# Substitutions in a minibinder against an archaeal nucleotidyltransferase domain protein

The target is a nucleotidyltransferase domain-containing protein from Candidatus Bathyarchaeota archaeon.

Target sequence: MELREKLGLESVIIFGSYAKGNYTTASDIDLLIVFNDEKSSEDEVYKGLMKDIQLPRVELHLIPKKDLKAYKESRWIKVVEKEGIKIL

Starting binder, 94 residues: SEREARVRAALARFLGSLPEIVAEARRMQAPRLAFHEATLEAARESGFPPLATHAVRYHMRSRGYLVRRPDGRPELRATPEEMFDDLLEIVLAQ

Backbone model:
Amino acid sequence: MELREKLGLESVIIFGSYAKGNYTTASDIDLLIVFNDEKSSEDEVYKGLMKDIQLPRVELHLIPKKDLKAYKESRWIKVVEKEGIKIL
Amino acid sequence: SEREARVRAALARFLGSLPEIVAEARRMQAPRLAFHEATLEAARESGFPPLATHAVRYHMRSRGYLVRRPDGRPELRATPEEMFDDLLEIVLAQ
């Protein structure tokens, strides 16, 4: 069973220094993740992802689908979408 | 403006809570989760929007104000006062 479908992930963007190619082994990998809050709680998504992610410096930014309207108004999110690497 | 005053007050409350949040998270068996949950709760209690919270947490790491040890424990390398003006500019630019 694919973890994406189990947790209800709808969007995943890698951003920050990793996405820009300016990382070291000590750098964080920033993930912006929109999830379906009708299928999973934020806690379930966090724990499920951290169990399967083997990179020690992953930073998760979890956004429930119900908050997407506020999302569209955020300048920070616009930068993340412009500069990031969409993988879902 | 009224928006600026609201943001200033909310950011001050949020940043003021960070030293205790970091200290507590460092004592937990799951420090990444503890820090994650505690900062979202503190932002909500301070009236600080969740999306702004994500931006602030990202920039604290980018600026070196907050670092994370390999075992996941957070470490605060600046006081709330030292971070305030820099982070305020980020929040107000949104």
């Amino acid at each position: 069973m694919e973890l994406r479908e189990k947790l209800g992930l709808e969007s995943v963007i890698i951003f920050g220094s990793y996405a820009k190619g300016n990382y070291t082994t000590a750098s964080d990998i920033d993930l912006l993740i929109v999830f379906n809050d009708e299928k999973s709680s934020e806690d379930e998504v966090y724990k499920g992802l951290m169990k399967d992610i083997q990179l020690p410096r992953v930073e998760l930014h979890l956004i429930p689908k119900k908050d997407l309207k506020a999302y569209k108004e955020s300048r920070w999110i616009k930068v993340v979408e412009k500069e990031g690497i969409k993988i879902l | 403006s009224e928006r600026e005053a609201r943001v200033r007050a909310a950011l001050a409350r949020f940043l003021g809570s960070l030293p205790e949040i970091v200290a507590e998270a460092r004592r937990m068996q799951a420090p990444r989760l503890a820090f994650h949950e505690a900062t979202l709760e503190a932002a909500r209690e301070s009236g600080f929007p969740p999306l702004a919270t994500h931006a602030v947490r990202y920039h604290m790491r980018s600026r070196g104000y907050l670092v994370r040890r390999p075992d996941g424990r957070p470490e605060l390398r600046a006081t709330p006062e030292e971070m305030f003006d820099d982070l305020l500019e980020i929040v107000l630019a949104q």

All structures and binding outcomes are predictions from modeled complexes, not measurements.

## 1. L33E, Y58L and R68W

In the starting design, the first template, binder L33 on helix 2 rests against target Y46. Binder Y58 on helix 3 covers target F15, G16, D30 and W76, and R68 on strand 1 forms a salt bridge with target E59. The predicted effect of these substitutions is much weaker binding. The mutant cannot be placed reliably on the target; losing a hydrophobic contact, an aromatic ring and a charge pair could each contribute.

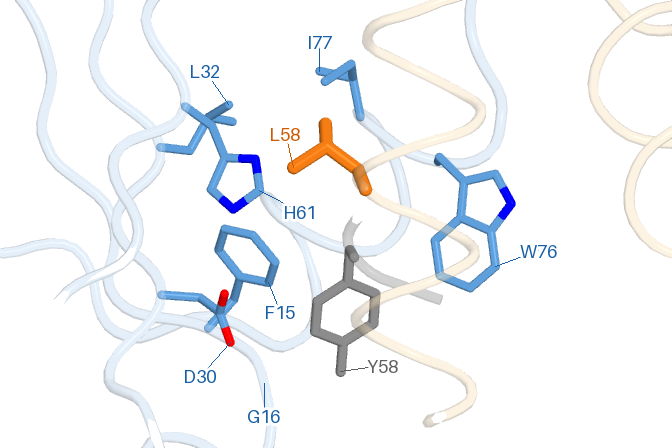
Y58L near target F15, G16, D30 and W76, with the old side chain gray, the new one orange and target residues blue. Dashes in these pictures mark polar contacts in a single prediction; the description keeps to bonds found in a majority of the models.

## 2. R32E, R68L and Q94N

Binder R32 on helix 2 hydrogen-bonds to the backbone of target P56 and V58, R68 pairs with target E59, and the terminal Q94 grazes target S74, R75 and W76. This mutant is predicted to bind worse than the template. No dependable binding mode emerges, plausibly because neither glutamate nor leucine can donate side-chain hydrogen bonds as arginine does.

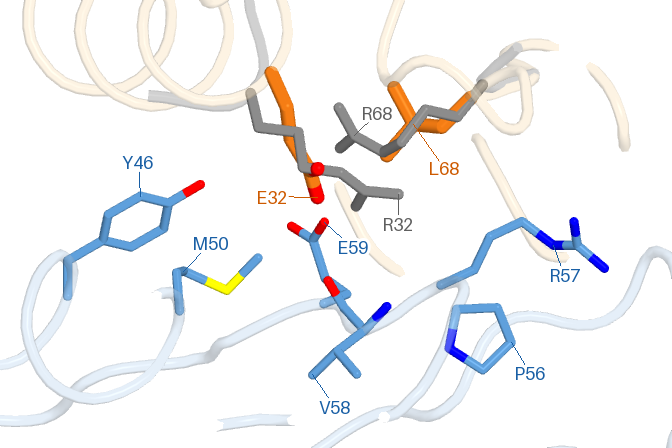
R32E and R68L with target P56, V58 and E59.

## 3. P50I and H54P

On helix 3, binder P50 has no lasting target contact, whereas H54 lies against target H61, I63 and W76. The prediction for this pair is that binding deteriorates. The mutant's position on the target is uncertain. H54P is the likelier cause, since it removes a contacting ring and puts proline inside a helix.

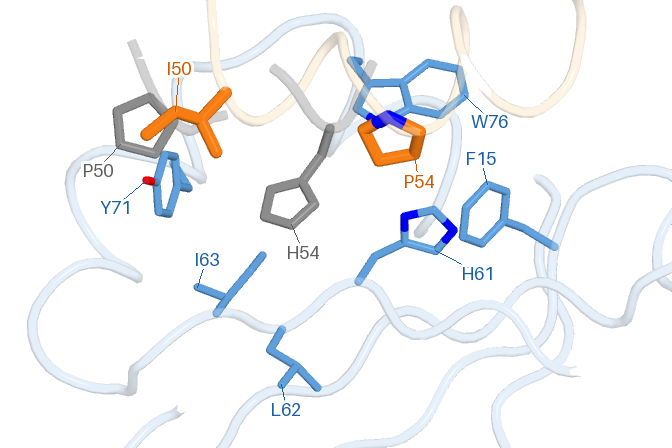
H54P and P50I with target H61, I63, Y71 and W76.

## 4. L51Y and R68S

Binder L51 on helix 3 nestles among target I63, A70, Y71 and I77, while R68 bridges to target E59. Modeled engagement of the target wanes in this mutant. No trustworthy complex is obtained. Tyrosine may crowd the leucine's site, and serine cannot replace the salt bridge.

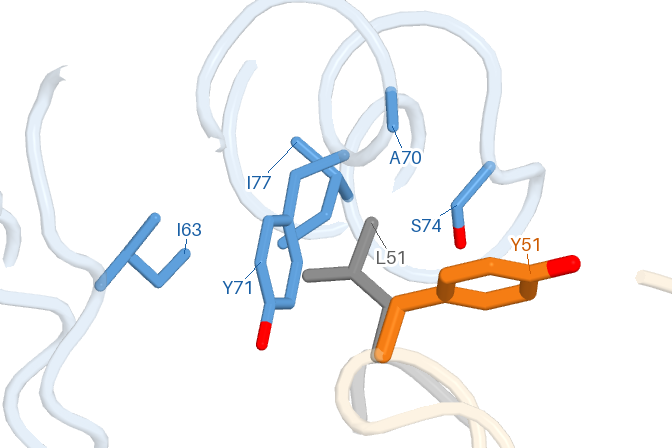
L51Y with target I63, A70, Y71 and I77.

## 5. R32E and R61T

Binder R32 holds the backbone of target P56 and V58. Binder R61 on helix 3 contacts target E59 and forms salt bridges with target D28 and D30. Relative to the template, the computed outcome is a loss. The binding mode is again unresolved, possibly because both substitutions withdraw positive charge from beside an acidic patch.

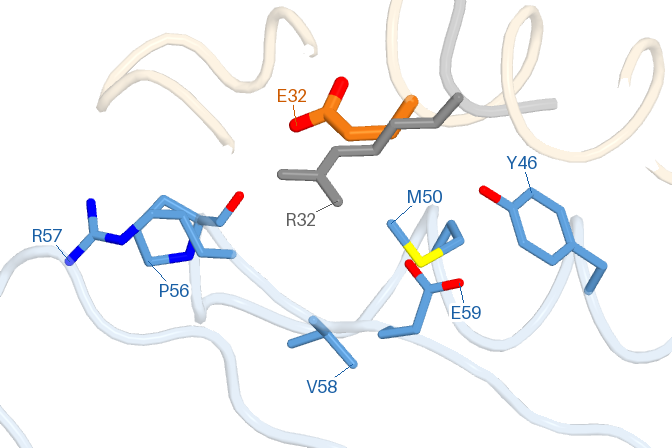
R32E with target P56, R57, V58 and E59.

## 6. H36Y, E37K and P70D

On helix 2, binder H36 hydrogen-bonds to target E42 and leans on Y46, while binder E37 sits near the like-charged target D43. Binder P70, in a loop, brushes target R57. In silico, this mutant looks like an upgrade, and it becomes the template.

Binder Y36 retains the histidine's contacts, adds packing with target E42 and L62, and hydrogen-bonds to the L62 backbone. Binder K37 forms a salt bridge with target D43, and binder D70 with target R57. Longer reach and complementary charges probably help, though their shares cannot be separated.

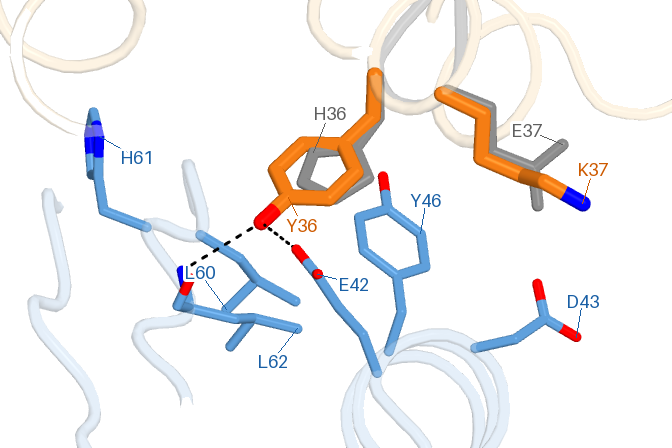
H36Y and E37K with target E42, D43, Y46 and L62.

## 7. R32F and A93G

Binder R32 bonds to the backbone of target P56 and V58, and A93 on helix 4 only skims target R75. These substitutions are predicted to weaken binding. Binder F32 lies against target E59, and G93 remains peripheral. Binder R68 picks up a hydrogen bond to the target V58 backbone, which apparently does not compensate for those lost with R32.

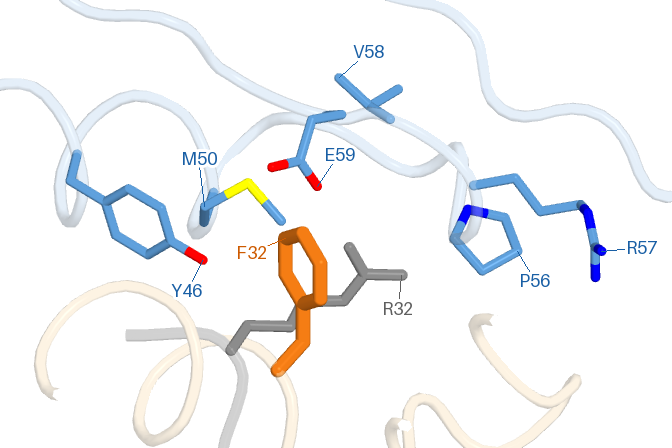
R32F with target P56, V58 and E59.

## 8. Y36H, A55F and D70F

Binder Y36 spans target E42, Y46 and L62, A55 on helix 3 abuts target W76, and D70 pairs with target R57. The modeled interface of this mutant binds worse. Binder H36 keeps target E42 and Y46 but loses L62, F55 finds no partner beyond target W76, and F70 merely grazes target P56. The missing L62 contacts and salt bridge are plausible causes.

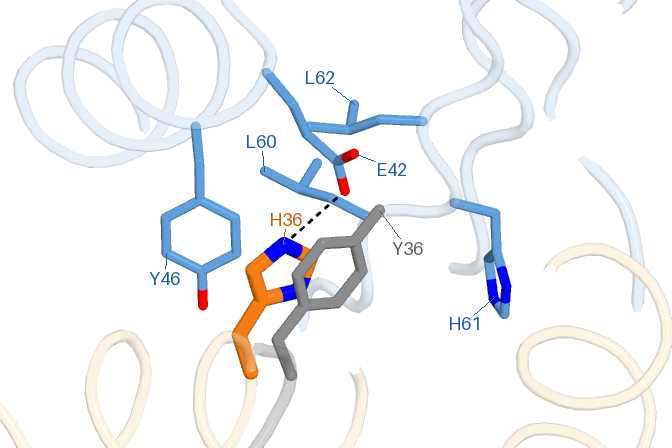
Y36H with target E42, Y46 and L62.

## 9. Y36V and K37Y

Binder Y36 hydrogen-bonds to target E42 and the L62 backbone, and K37 pairs with target D43. Here the prediction is that binding deteriorates sharply.

Binder V36 touches only target Y46. Binder Y37 hydrogen-bonds to target D43 and lies along Y46 and K47, while binder L33 loses contact with target K47. New salt bridges, from binder R32 to target D28 and binder R57 to target E59, do not rescue the mutant. A tyrosine one position along apparently cannot stand in for Y36.

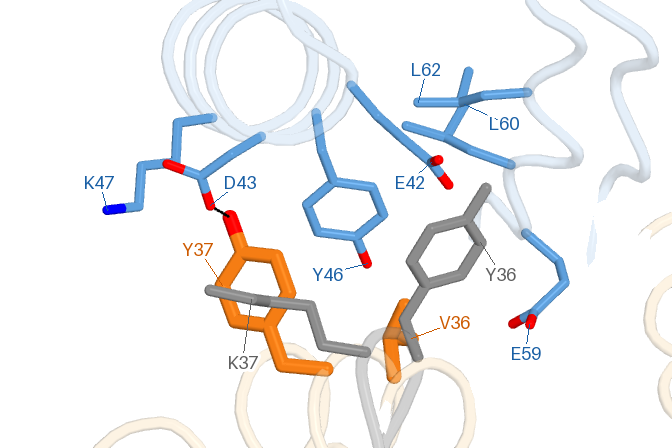
Y36V and K37Y with target E42, D43, Y46, K47 and L62.

## 10. L33A, Y36E and A93L

Binder L33 rests on target Y46 and K47, Y36 reaches target E42, Y46 and L62, and A93 brushes target R75. Predicted engagement of the target declines.

Binder A33 scarcely reaches target Y46, and L93 stays marginal. Binder E36 still meets target Y46 but brings negative charge near target E59. Binder K37 loses its bridge to target D43, although binder R57 gains one to target E59. Thinner packing and charge repulsion probably combine.

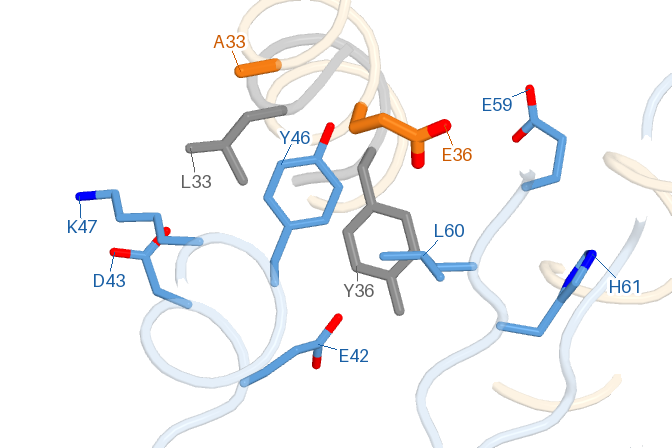
Y36E and L33A with target E42, Y46, K47 and E59.

## 11. K37Y, L51I and Y58R

Binder K37 pairs with target D43, L51 now contacts target Y71, and Y58 covers target F15, G16, D30 and W76. Against the template, the computed outcome is a large loss. No reliable complex results. Although arginine could pair with target D30, the largely nonpolar site may need a ring; the lost K37 bridge may also matter.

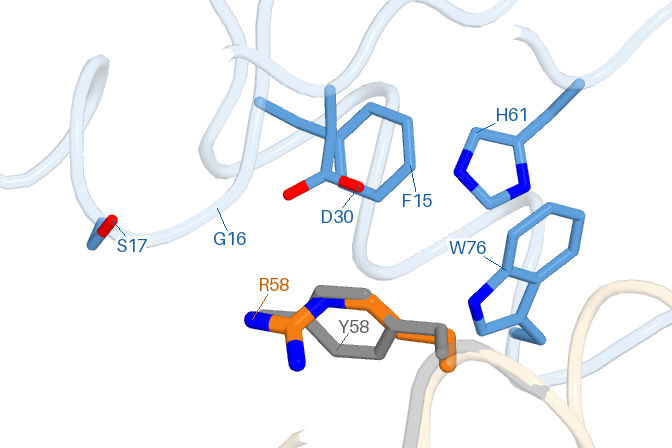
Y58R with target F15, G16, D30 and W76.

## 12. P50I, L51G and Y58F

Binder P50 makes no regular contact, L51 touches target Y71, and Y58 sits over target F15, G16, D30 and W76. The modeling marks this mutant as an upgrade, and all three substitutions are carried forward.

Binder F58 keeps the tyrosine's partners, suggesting that the hydroxyl is dispensable. Binder I50 lightly touches target D67 and Y71, and G51 brushes target S74. Binder R57 gains a salt bridge with target E59 and hydrogen bonds to H61 and the L60 backbone, while binder R61 loses packing with target D28. Removing the leucine side chain may let helix 3 settle differently, but no substitution is tested alone.

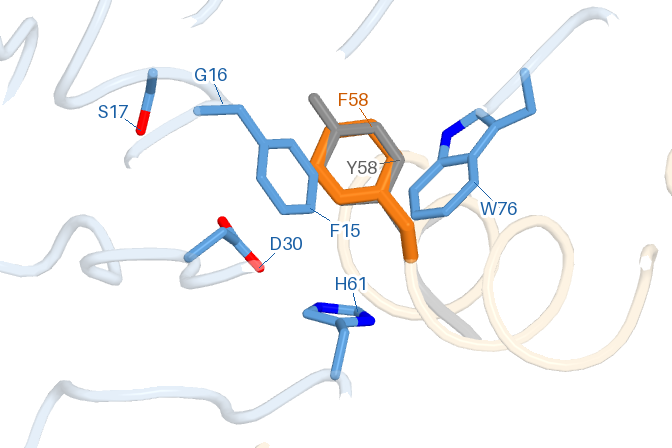
Y58F with target F15, G16, D30 and W76.

## 13. R57N, H59V and R68F

Binder R57 on helix 3 engages target E59, L60 and H61, binder H59 grazes target W76, and R68 bridges to target E59. The predicted result is far weaker binding.

Binder N57 and V59 hold no stable contacts, F68 only skims target E59, and binder Y36 loses packing with target E42. Binder R32 forms bridges to target D28 and E59, but these seem unable to replace the work of the other arginines.

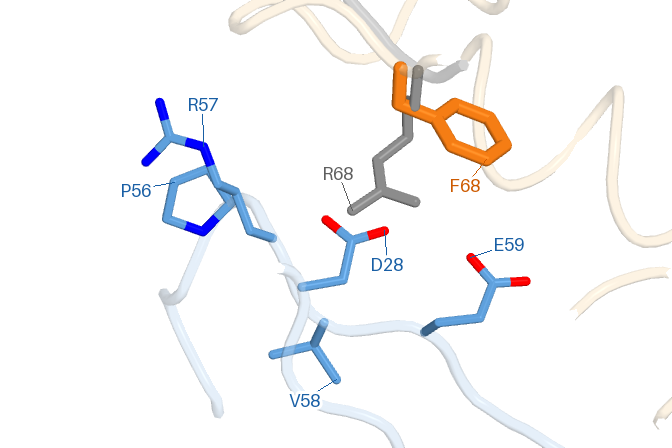
R68F with target D28, V58 and E59.

## 14. L33R and L40K

On helix 2, binder L33 lies against target Y46 and K47, and L40 makes slight contact with target E42. This mutant is predicted to bind better and becomes the template.

Binder R33 preserves the packing and adds a salt bridge to target D43, despite the nearby positive charge of K47. Binder K40 pairs with target E42 and hydrogen-bonds to the L62 backbone. Long, basic side chains seem to suit this acidic edge, outweighing the lost bridge between binder R57 and target E59.

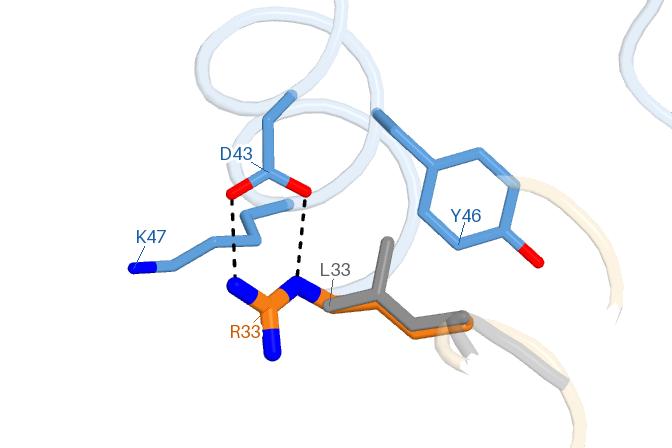
L33R with target D43, Y46 and K47.

## 15. Y36N and A55M

Binder Y36 contacts target E42, Y46 and L62, and A55 abuts target W76. The prediction for this pair is that binding deteriorates markedly.

Binder N36 only brushes target E59 and L60, while M55 still meets W76. Binder H54 and R57 lose their bonds to the backbone of target L62 and L60, respectively, and binder R33 no longer rests on target K47. Asparagine is probably too short to replace tyrosine, and methionine may also displace helix 3.

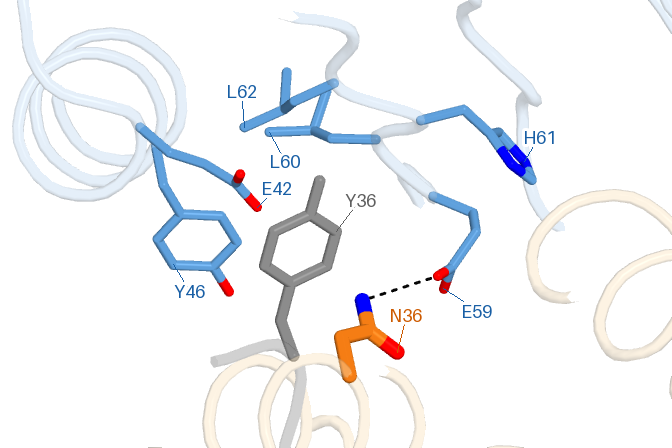
Y36N with target E42, Y46, E59, L60 and L62.

## 16. R32L and T53A

Binder R32 now bonds to the backbone of target P56 and V58, rests on target M50 and makes a backbone hydrogen bond with target Y46. Binder T53 on helix 3 grazes target Y71. Modeled engagement of the target falls steeply. The mutant has no well-defined binding mode, most likely because leucine cannot reproduce the arginine's side-chain hydrogen bonds.

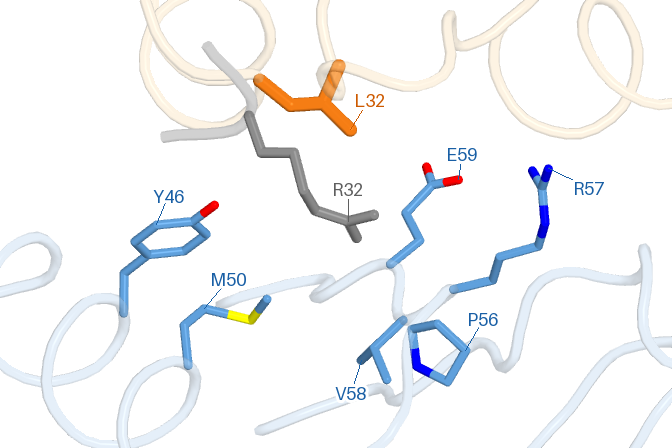
R32L with target Y46, M50, P56 and V58.

## Final design and what the target favors

Mutant 14 is the best design overall, carrying L33R, H36Y, E37K, L40K, P50I, L51G, Y58F and P70D. Its interface is modeled with confidence, and it is predicted to bind far better than the starting design.

Final sequence: SEREARVRAALARFLGSLPEIVAEARRMQAPRRAFYKATKEAARESGFPIGATHAVRFHMRSRGYLVRRDDGRPELRATPEEMFDDLLEIVLAQ

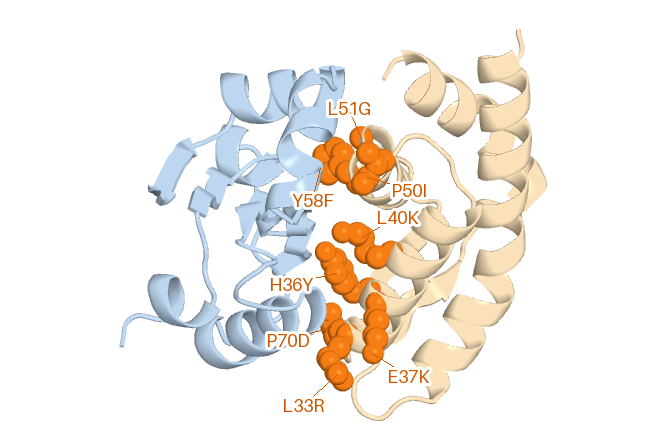
The final complex, with the target pale blue, the binder pale orange and side chains that differ from the start as orange spheres.

The predictions favor a binder that surrounds a few ring contacts with positive charge. On helix 2, they favor arginine at 32 for the backbone of target P56 and V58, and tyrosine at 36 to span target E42, Y46 and L62. Basic residues at binder 33 and 40 complement target D43 and E42. Binder K37 also removes a like-charge pairing, although its salt bridge is not among the final contacts.

On helix 3, the favored residues are an aromatic at 58 over target F15, G16, D30 and W76, histidine at 54 against target H61, Y71 and W76, and isoleucine at 50 against target D67, A70 and Y71. Small residues suffice at binder 51 and 55. Binder R57 hydrogen-bonds to target L60 and H61, while binder R61 and R68 serve the acidic patch of target D28, D30 and E59. Binder D70 supplies the opposite charge for target R57.

The predictions disfavor replacing binder R32, Y36 or R68, losing the ring at 58, placing proline at 54, and putting acidic residues opposite the target's carboxylates. Because every mutant combines substitutions, these position-by-position preferences remain inferences.